Antibody recognition of a Paenibacillus exonuclease

The target is an exonuclease from Paenibacillus, possibly just one domain of it.

Target sequence: MNIHHLVHCSQLKTGLLEIACLLDDDEQYTRPMAVRDLKKLIEQAVLLESACQGERCPVCHRMHECGH

Starting antibody Fv, numbered sequentially along each chain: VH: QVQLVQSGAEVKKPGSSVKVSCKASGGSFSNYYFIWVRQAPGQGLEWMGRIIPLADVTNYAQKFQGRVTITADKSTTTAYMELSSLRSEDTAVYYCAREPNGFVLPGIVDWGQGTLVTVSS VL: DIQMTQSPSTLSASVGDRVTITCRASQSIYSYLAWYQQKPGKAPKLLIYKAKYLQSGVPSRFSGSGSGTEFTLTISSLQPDDFATYYCQQDDDTPYTFGQGTKLEIK

Computed backbone of the complex, before any changes:
């Protein structure tokens, strides 16, 4: 596992936790805002998948099956 | 200490090209998006484009499409911006900048010192 | 391209004043807006990101609010160091356009 990829995985996790906290705690955090934030995280995850050539996909744990 | 150090000022003739370098230190090069922003004398900030070095993905403002090339060299931790077919209106200070990736985009946190490019006959 | 329009273009104020600068986007940018301060001869400095979060090292007299298409930067008690030009920038979709700037001058 490349240390730089681990840093990116941690950033994705932090982003998911931040969205979850906003949904739980902030009444002004709307569904459209959450969807947009999730789309941004998905874009980052796709970039990470591209950088994982020859390694397990961090999302699906498969070497070549990242179609979830 | 986080630093973006750009190459020195340049004087160019119309029709030529300029390539500005931006040496990054501090932090992992792959953990940032690199951005180029310019500012003509007495005018506002103009976003030119970005590179995502991890995926080698670029995005350019339509105004510069076909004239600008942004590259990154991970081995030297240096980003580059090349602008071709220069005109007098390209006279500006060119900033290299970087933005950490992440869910909460903190905006552009690090800026280079700027590189003055003067285009005159 | 998403157009960003700031108002006012120039603002005169006195030390101690409460100052508000507005920024309007041509379409919803949700909360993907940043505010920058720039002094003559210097690179811009990030103040506020994601519409309302204060960057580390920025004084608490700066605050941001808004979502969708309308955003504000507020300085609660103007200090001499705050006379500068302020820019908003959307970072929702490329190109990540800037507003035209607001010059804050001493009255």
């Amino acid at each position: 596992m490349n240390i730089h990829h681990l840093v990116h995985c941690s950033q994705l996790k932090t982003g998911l936790l931040e969205i979850a906290c906003l949904l739980d705690d902030d009444e002004q955090y709307t569904r459209p805002m959450a969807v947009r934030d999730l789309k941004k995280l998905i874009e980052q995850a796709v970039l990470l998948e591209s950088a994982c050539q020859g390694e397990r996909c961090p999302v699906c744990h498969r070497m070549h099956e990242c179609g979830h | 200490q986080v630093q973006l150090v750009q190459s020195g000022a340049e004087v160019k003739k119309p029709g030529s090209s300029v390539k500005v370098s931006c040496k990054a230190s501090g932090g992992s090069f792959s953990n940032y998006y690199f951005i180029w922003v310019r500012q003509a004398p007495g005018q506002g900030l103009e976003w030119m484009g970005r590179i995502i070095p991890l995926a080698d993905v670029t995005n350019y403002a339509q105004k510069f499409q076909g004239r600008v090339t942004i590259t990154a060299d991970k081995s030297t931790t240096t980003a580059y911006m090349e602008l071709s077919s220069l005109r007098s209106e390209d006279t500006a200070v060119y900033y290299c900048a970087r933005e950490p990736n992440g869910f909460v985009l903190p905006g552009i946190v690090d800026w280079g010192q700027g590189t003055l490019v003067t285009v005159s006959s | 391209d998403i157009q960003m329009t700031q108002s006012p273009s120039t603002l005169s104020a006195s030390v101690g004043d409460r100052v508000t600068i507005t920024c309007r986007a041509s379409q919803s940018i949700y909360s993907y807006l940043a505010w920058y301060q720039q002094k003559p001869g210097k690179a811009p400095k990030l103040l506020i990101y994601k519409a309302k979060y204060l960057q580390s090292g920025v004084p608490s007299r700066f605050s941001g609010s808004g979502s969708g298409t309308e955003f504000t930067l507020t300085i609660s008690s103007l200090q001499p160091d705050d006379f500068a030009t302020y820019y908003c920038q959307q970072d929702d979709d490329t190109p990540y356009t800037f507003g035209q700037g607001t010059k804050l001058e001493i009255k």

Structures and outcomes alike are computed, not measured, with each edit's effect inferred from how a model rates the predicted interface.

The first mutant combines heavy-chain A55->Y and N101->V. In the starting template, A55 rests against target L47, and N101 hydrogen-bonds to target H8. The mutant is predicted to bind better and becomes the template. The pose shifts: Y55 spreads across target H5, H8, L47, L48 and A51 and hydrogen-bonds to H8, while V101 lies against H8. The large ring probably covers surface that alanine cannot reach, though neither edit is tested alone.

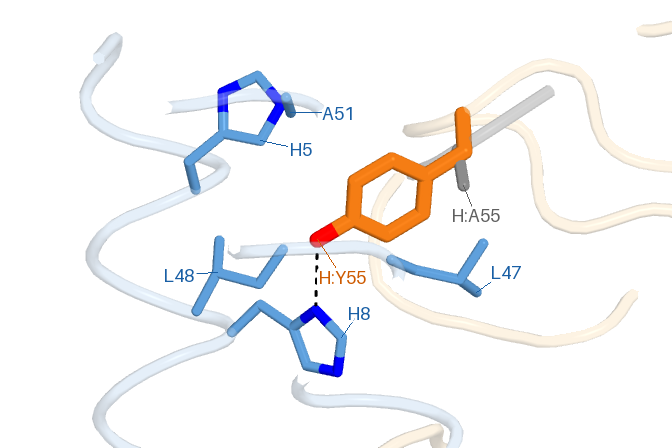
Heavy-chain A55->Y near target H5, H8, L47, L48 and A51, with the old side chain gray (overlaid on the new pose), the new one orange and target residues blue. Only one of the repeated predictions is pictured each time, with dashes for its possible hydrogen bonds; the text goes by what most predictions agree on, which may be fewer bonds.

Heavy-chain Y55->D replaces that ring, alongside heavy-chain G102->T and light-chain Y53->D. The G102 backbone hydrogen-bonds to target Q44, and Y53 to target D26. This mutant comes out far behind in the prediction, with no reliable pose. Placing carboxylates beside the target's leucines and its acidic D26 could each be costly.

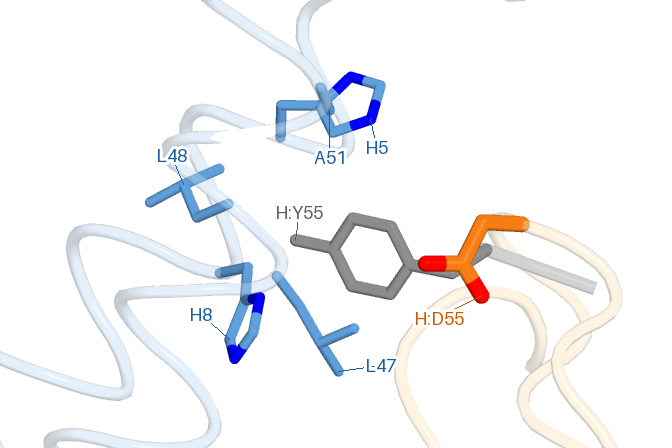
Heavy-chain Y55->D, overlaid on the template's pose, near target H8, L47 and L48.

Heavy-chain E99->Q comes with light-chain S31->A and D93->E. Of the old residues, only S31 reaches the target, grazing M33. The edits are predicted to strengthen binding, and all enter the template. Light-chain E93 forms a salt bridge with target R36, and neighboring D92 gains one with target K40. Glutamate's extra reach is the likeliest explanation, since the other new residues make no lasting contact.

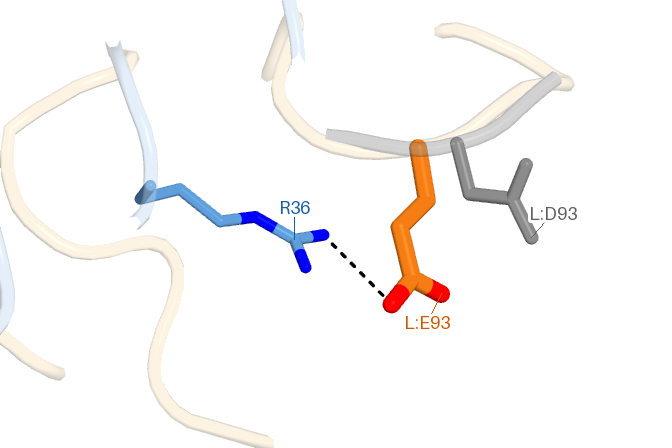
Light-chain D93->E beside target R36.

Light-chain D91->N and D92->R alter the same loop, where D91 brushes target K40 and D92 pairs with target R36 and K40. The mutant is much less likely to bind, by the model, and has no dependable pose. Exchanging negative charge for positive beside these basic residues presumably turns attraction into repulsion.

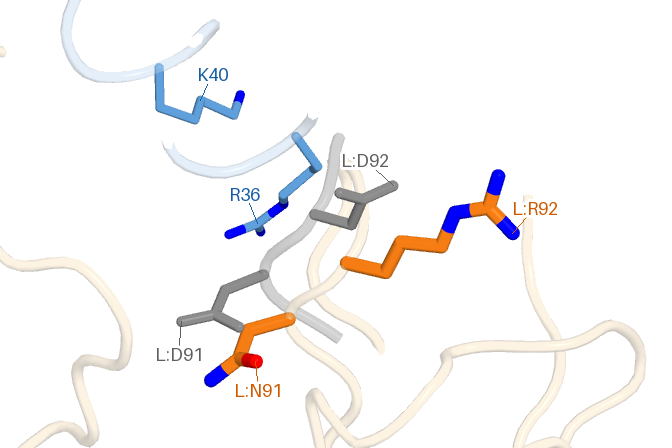
Light-chain D91->N and D92->R near target R36 and K40.

Heavy-chain P53->V changes a residue with no lasting target contact. Binding is predicted to weaken, so proline stays. Valine makes no contact either, but heavy-chain V104 loses its hold on target E18, I19 and L41. Proline may help indirectly by fixing the shape of its loop.

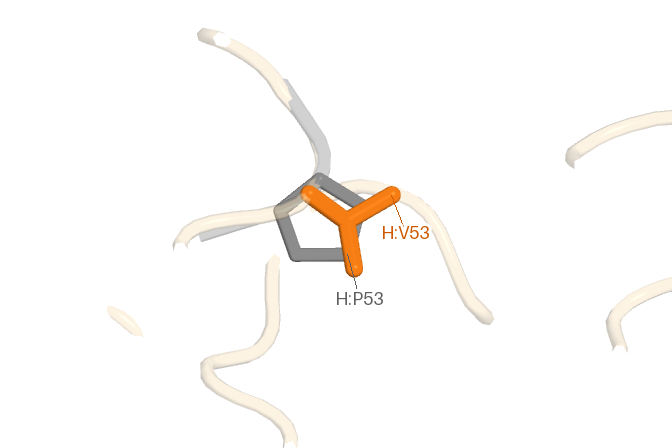
Heavy-chain P53->V, with no target residue close enough to draw.

Heavy-chain V104->L is paired with light-chain Y32->W. V104 touches target E18, I19, D37 and L41, while Y32 lies along target R36 and K40 and hydrogen-bonds to D37. The prediction is about level, and the template stands. L104 retains only I19 and D37, and W32 only D37 and K40. New backbone hydrogen bonds from light-chain D91 and D92 may offset the losses.

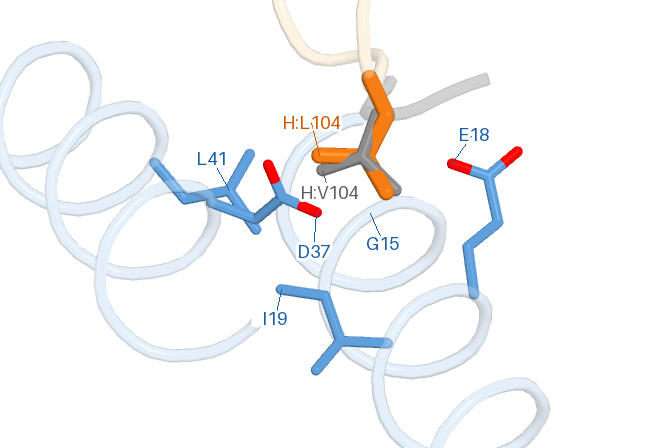
Heavy-chain V104->L near target E18, I19, D37 and L41.

In heavy-chain L54->F with Q99->G, the leucine sits against target H4, H5 and H8, and the glutamine has no stable partner. Predicted binding is essentially unchanged, and neither edit is kept. F54 meets the same histidines, suggesting that either nonpolar side chain can cover them.

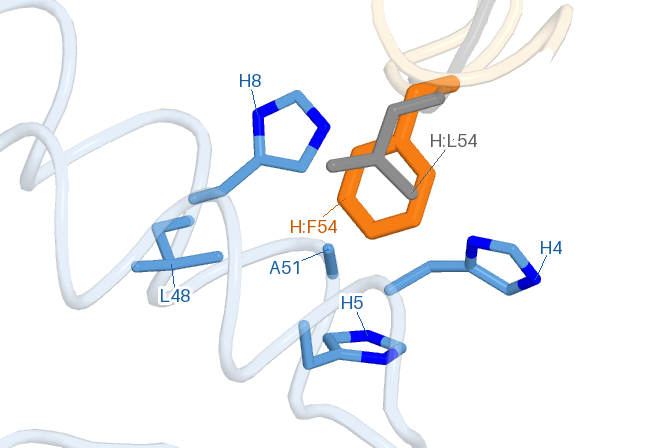
Heavy-chain L54->F beside target H4, H5 and H8.

Heavy-chain I52->D and light-chain Y30->I replace an isoleucine that skims target L47 and a tyrosine resting on target P32 and R36. The pair is predicted to diminish binding sharply, and no convincing pose emerges. A charge near the leucine, the loss of a flat ring against proline and arginine, or both could be responsible.

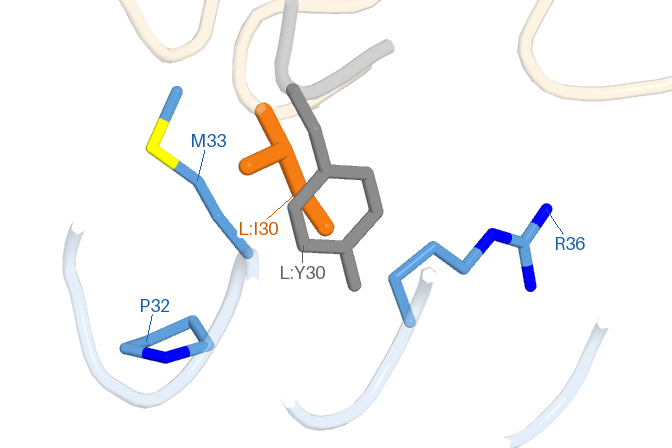
Light-chain Y30->I near target P32, M33 and R36.

Heavy-chain V101->T accompanies light-chain K50->Q. The valine touches target H8, and the lysine forms a salt bridge with target D37. This mutant is predicted to bind worse and is dropped. T101 hydrogen-bonds to target Q11 instead, while Q50 finds no partner. The new bond apparently cannot repay the lost packing and charge pairing.

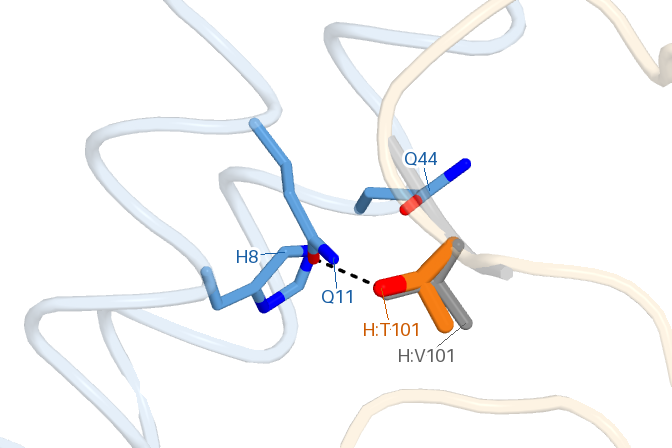
Heavy-chain V101->T among target H8, Q11 and Q44.

Heavy-chain V101->T returns with heavy-chain Y55->I and light-chain Y30->W. V101 and Y55 both meet target H8, Y55 also covers the nearby leucines, and Y30 touches target P32 and R36. By the model, binding becomes far less likely, and the pose is uncertain. Isoleucine lacks tyrosine's reach and hydroxyl, which may matter, but the three effects cannot be separated.

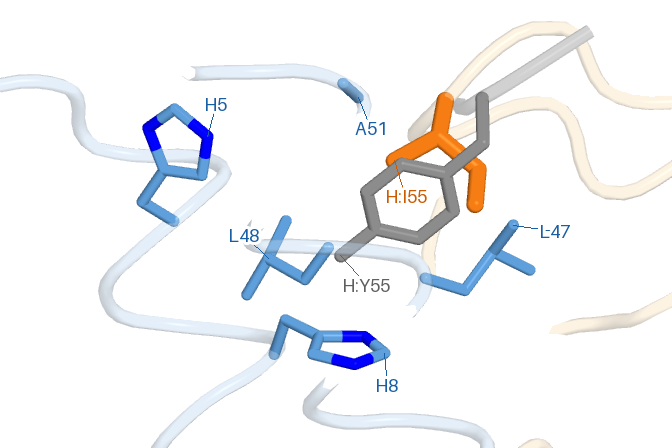
Heavy-chain Y55->I near target H5, H8, L47 and L48.

Heavy-chain D56->G and P106->S change two residues without persistent target contacts. The mutant comes out ahead in the prediction and becomes the template. Neither new residue engages the target, although light-chain Y32 regains a hydrogen bond to the backbone of target D37. The contacts do little to explain the gain; greater loop freedom is one possibility.

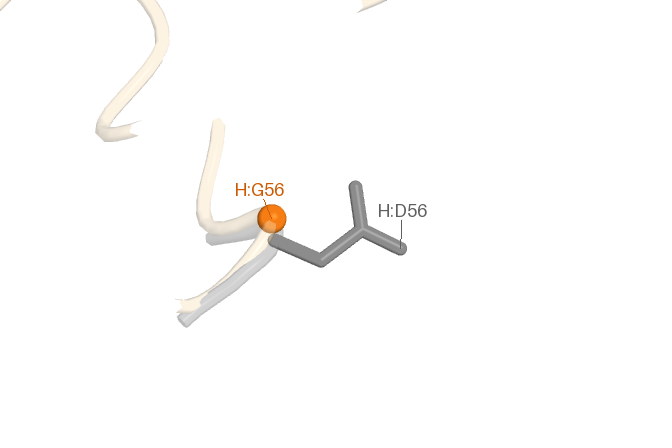
Heavy-chain D56->G, with no target residue within drawing range.

Heavy-chain S30->T adds a methyl group to a residue touching target H4. The prediction hardly moves, and serine is retained. Threonine makes the same contact, so the methyl seems to add little.

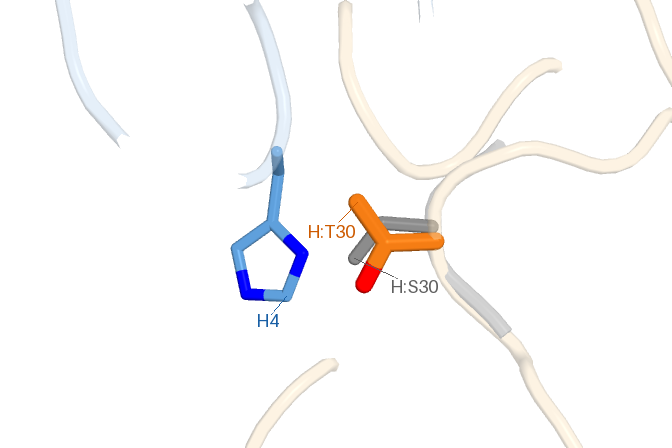
Heavy-chain S30->T beside target H4.

Heavy-chain N31->W is combined with G102->N. N31 touches target V7 and hydrogen-bonds with target H4 and Q11, while the G102 backbone bonds to target Q44. Together they are predicted to weaken binding greatly. W31 lies against V7 and Q11 without those bonds, and N102 meets Q11 and E18 instead of Q44. Heavy-chain F103 loses target Q11 and T14, suggesting that the added bulk displaces its loop.

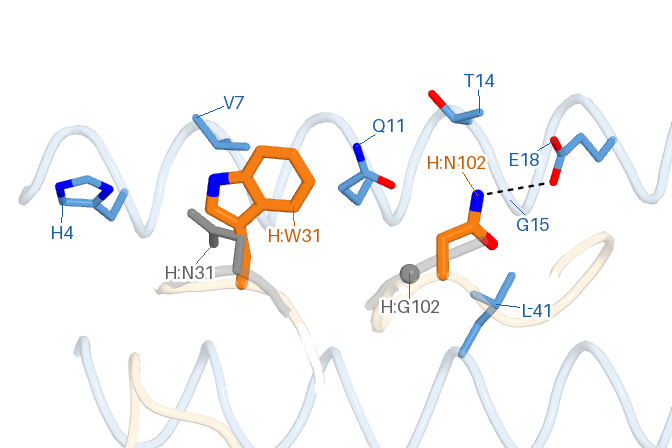
Heavy-chain N31->W and G102->N near target H4, V7, Q11 and E18.

Heavy-chain L105->D comes with light-chain Y53->N. L105 rests on target E18 and L22 and bonds to E18 through its backbone, while Y53 hydrogen-bonds to target D26. The mutant falls behind the template in the prediction. Neither replacement holds a contact, and heavy-chain V104 also loses E18. Aspartate is probably repelled by that glutamate, and asparagine may be too short to reach D26.

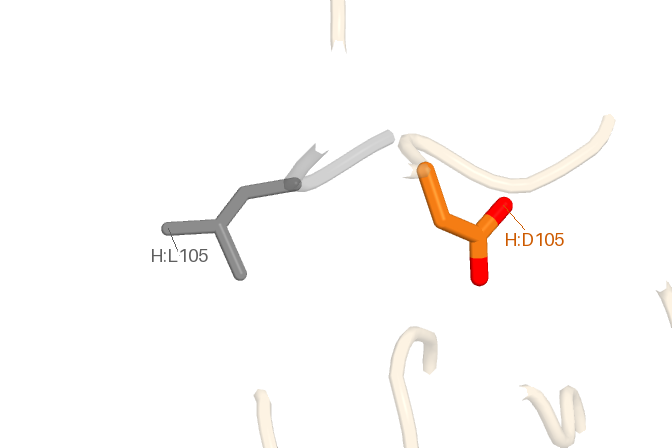
Heavy-chain L105->D, with the old binder overlaid on the new pose and no target residue close enough to draw.

Light-chain Y32->G removes a ring that lies along target R36 and K40 and hydrogen-bonds to target D37. This single edit is predicted to boost binding and joins the template. Glycine makes no lasting contact, but light-chain A31 now touches target M33, and the light-chain D91 backbone bonds to K40. Since tryptophan also allowed that bond, it is unlikely to be the whole explanation. Removing the ring may let neighboring residues settle closer.

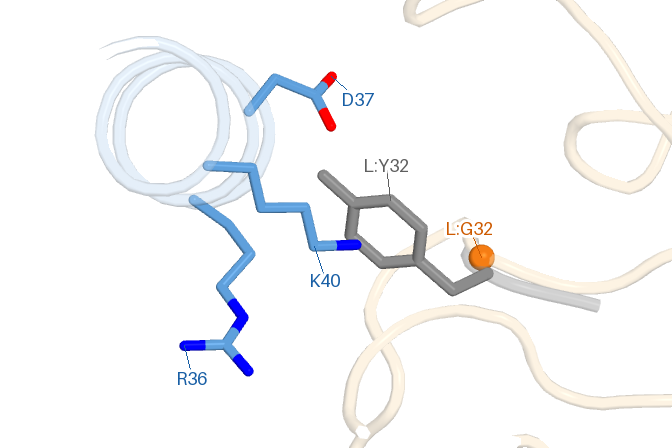
Light-chain Y32->G near target R36, D37 and K40.

Heavy-chain Y55->K is paired with light-chain D92->E. Y55 covers the target's histidine and leucine patch, and D92 pairs with target R36 and K40. The mutant is predicted to bind much worse. K55 only grazes target L47 and A51. E92 keeps its salt bridges but not the backbone bond to K40, and light-chain E93 loses R36. The missing ring is the likelier cause, though the longer acid may contribute.

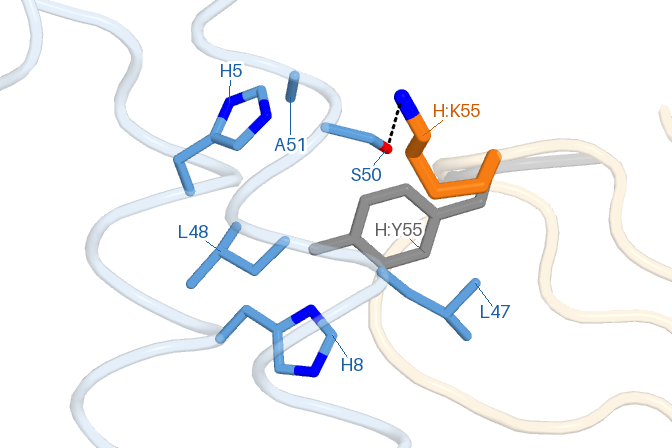
Heavy-chain Y55->K near target H8, L47, L48 and A51.

Heavy-chain L54->Y, G102->L and L105->G arrive together. L54 touches target H4 and H5, G102 bonds to target Q44, and L105 contacts target E18 and L22. The prediction puts this mutant far behind, without a credible pose. Crowding at 102 and lost packing at 105 are plausible causes.

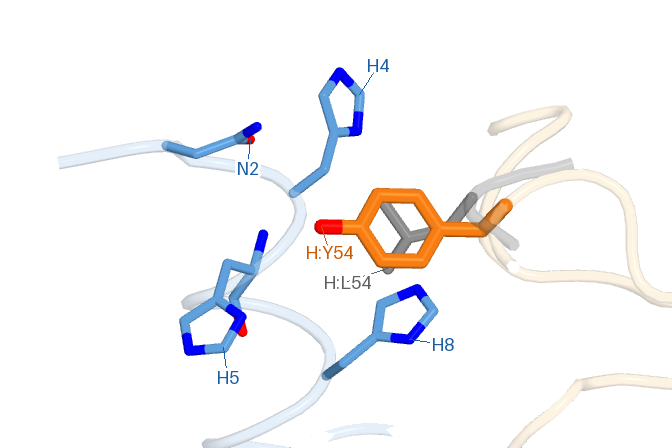
Heavy-chain L54->Y near target H4, H5 and H8.

Heavy-chain L54->Y also appears with S30->V. Both old residues touch target H4, and L54 reaches H5 too. The mutant is less likely to bind, by the model, and is set aside. V30 keeps H4 and adds a backbone bond to target H8, and Y54 meets H4 and H8, but neither Y54 nor heavy-chain Y55 holds H5. As phenylalanine was tolerated at 54, the hydroxyl or the accompanying valine may be at fault.

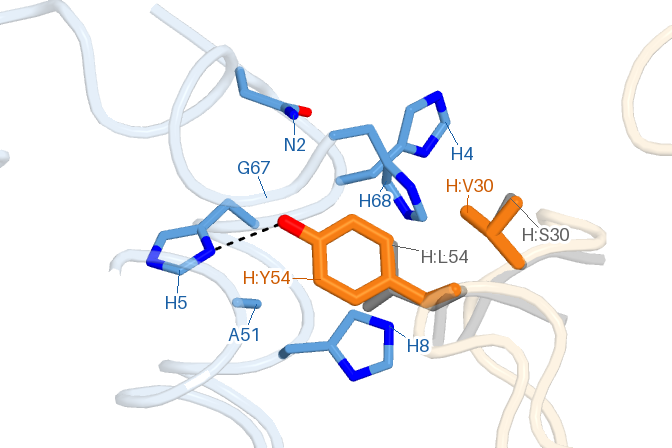
Heavy-chain L54->Y and S30->V near target H4, H5 and H8.

The best design carries heavy-chain A55->Y, D56->G, E99->Q, N101->V and P106->S, with light-chain S31->A, Y32->G and D93->E. It is predicted to bind far better than the starting antibody, although its modelled interface is only moderately certain.

Final sequence: VH: QVQLVQSGAEVKKPGSSVKVSCKASGGSFSNYYFIWVRQAPGQGLEWMGRIIPLYGVTNYAQKFQGRVTITADKSTTTAYMELSSLRSEDTAVYYCARQPVGFVLSGIVDWGQGTLVTVSS VL: DIQMTQSPSTLSASVGDRVTITCRASQSIYAGLAWYQQKPGKAPKLLIYKAKYLQSGVPSRFSGSGSGTEFTLTISSLQPDDFATYYCQQDDETPYTFGQGTKLEIK

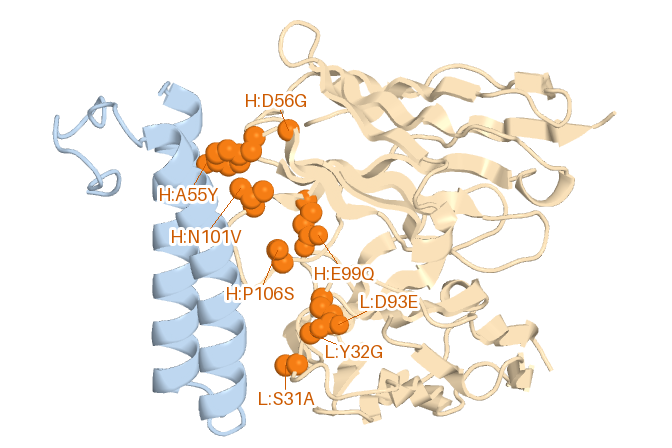
The final complex, with the target pale blue, the binder pale orange and side chains that differ from the start as orange spheres.

On the heavy chain, the predictions favor tyrosine at 55 across target H5, H8, L47, L48 and A51, flanked by leucine or phenylalanine at 54 and valine at 101. They also favor nonpolar residues at 103 to 105, covering target T14, I19, L22 and L41 while their backbone bonds to E18. N31, P53 and G102 appear worth preserving.

On the light chain, they favor complementary charges: D92 and E93 against target R36 and K40, and K50 and K52 against target D37 and D26. Tyrosine suits 30 and 53, while glycine does better at 32 despite giving up contacts. The changes to avoid, mostly inferred from combined edits, are charge against the target's leucines, like charges facing each other, a side chain at heavy-chain 102 and loss of the ring at heavy-chain 55.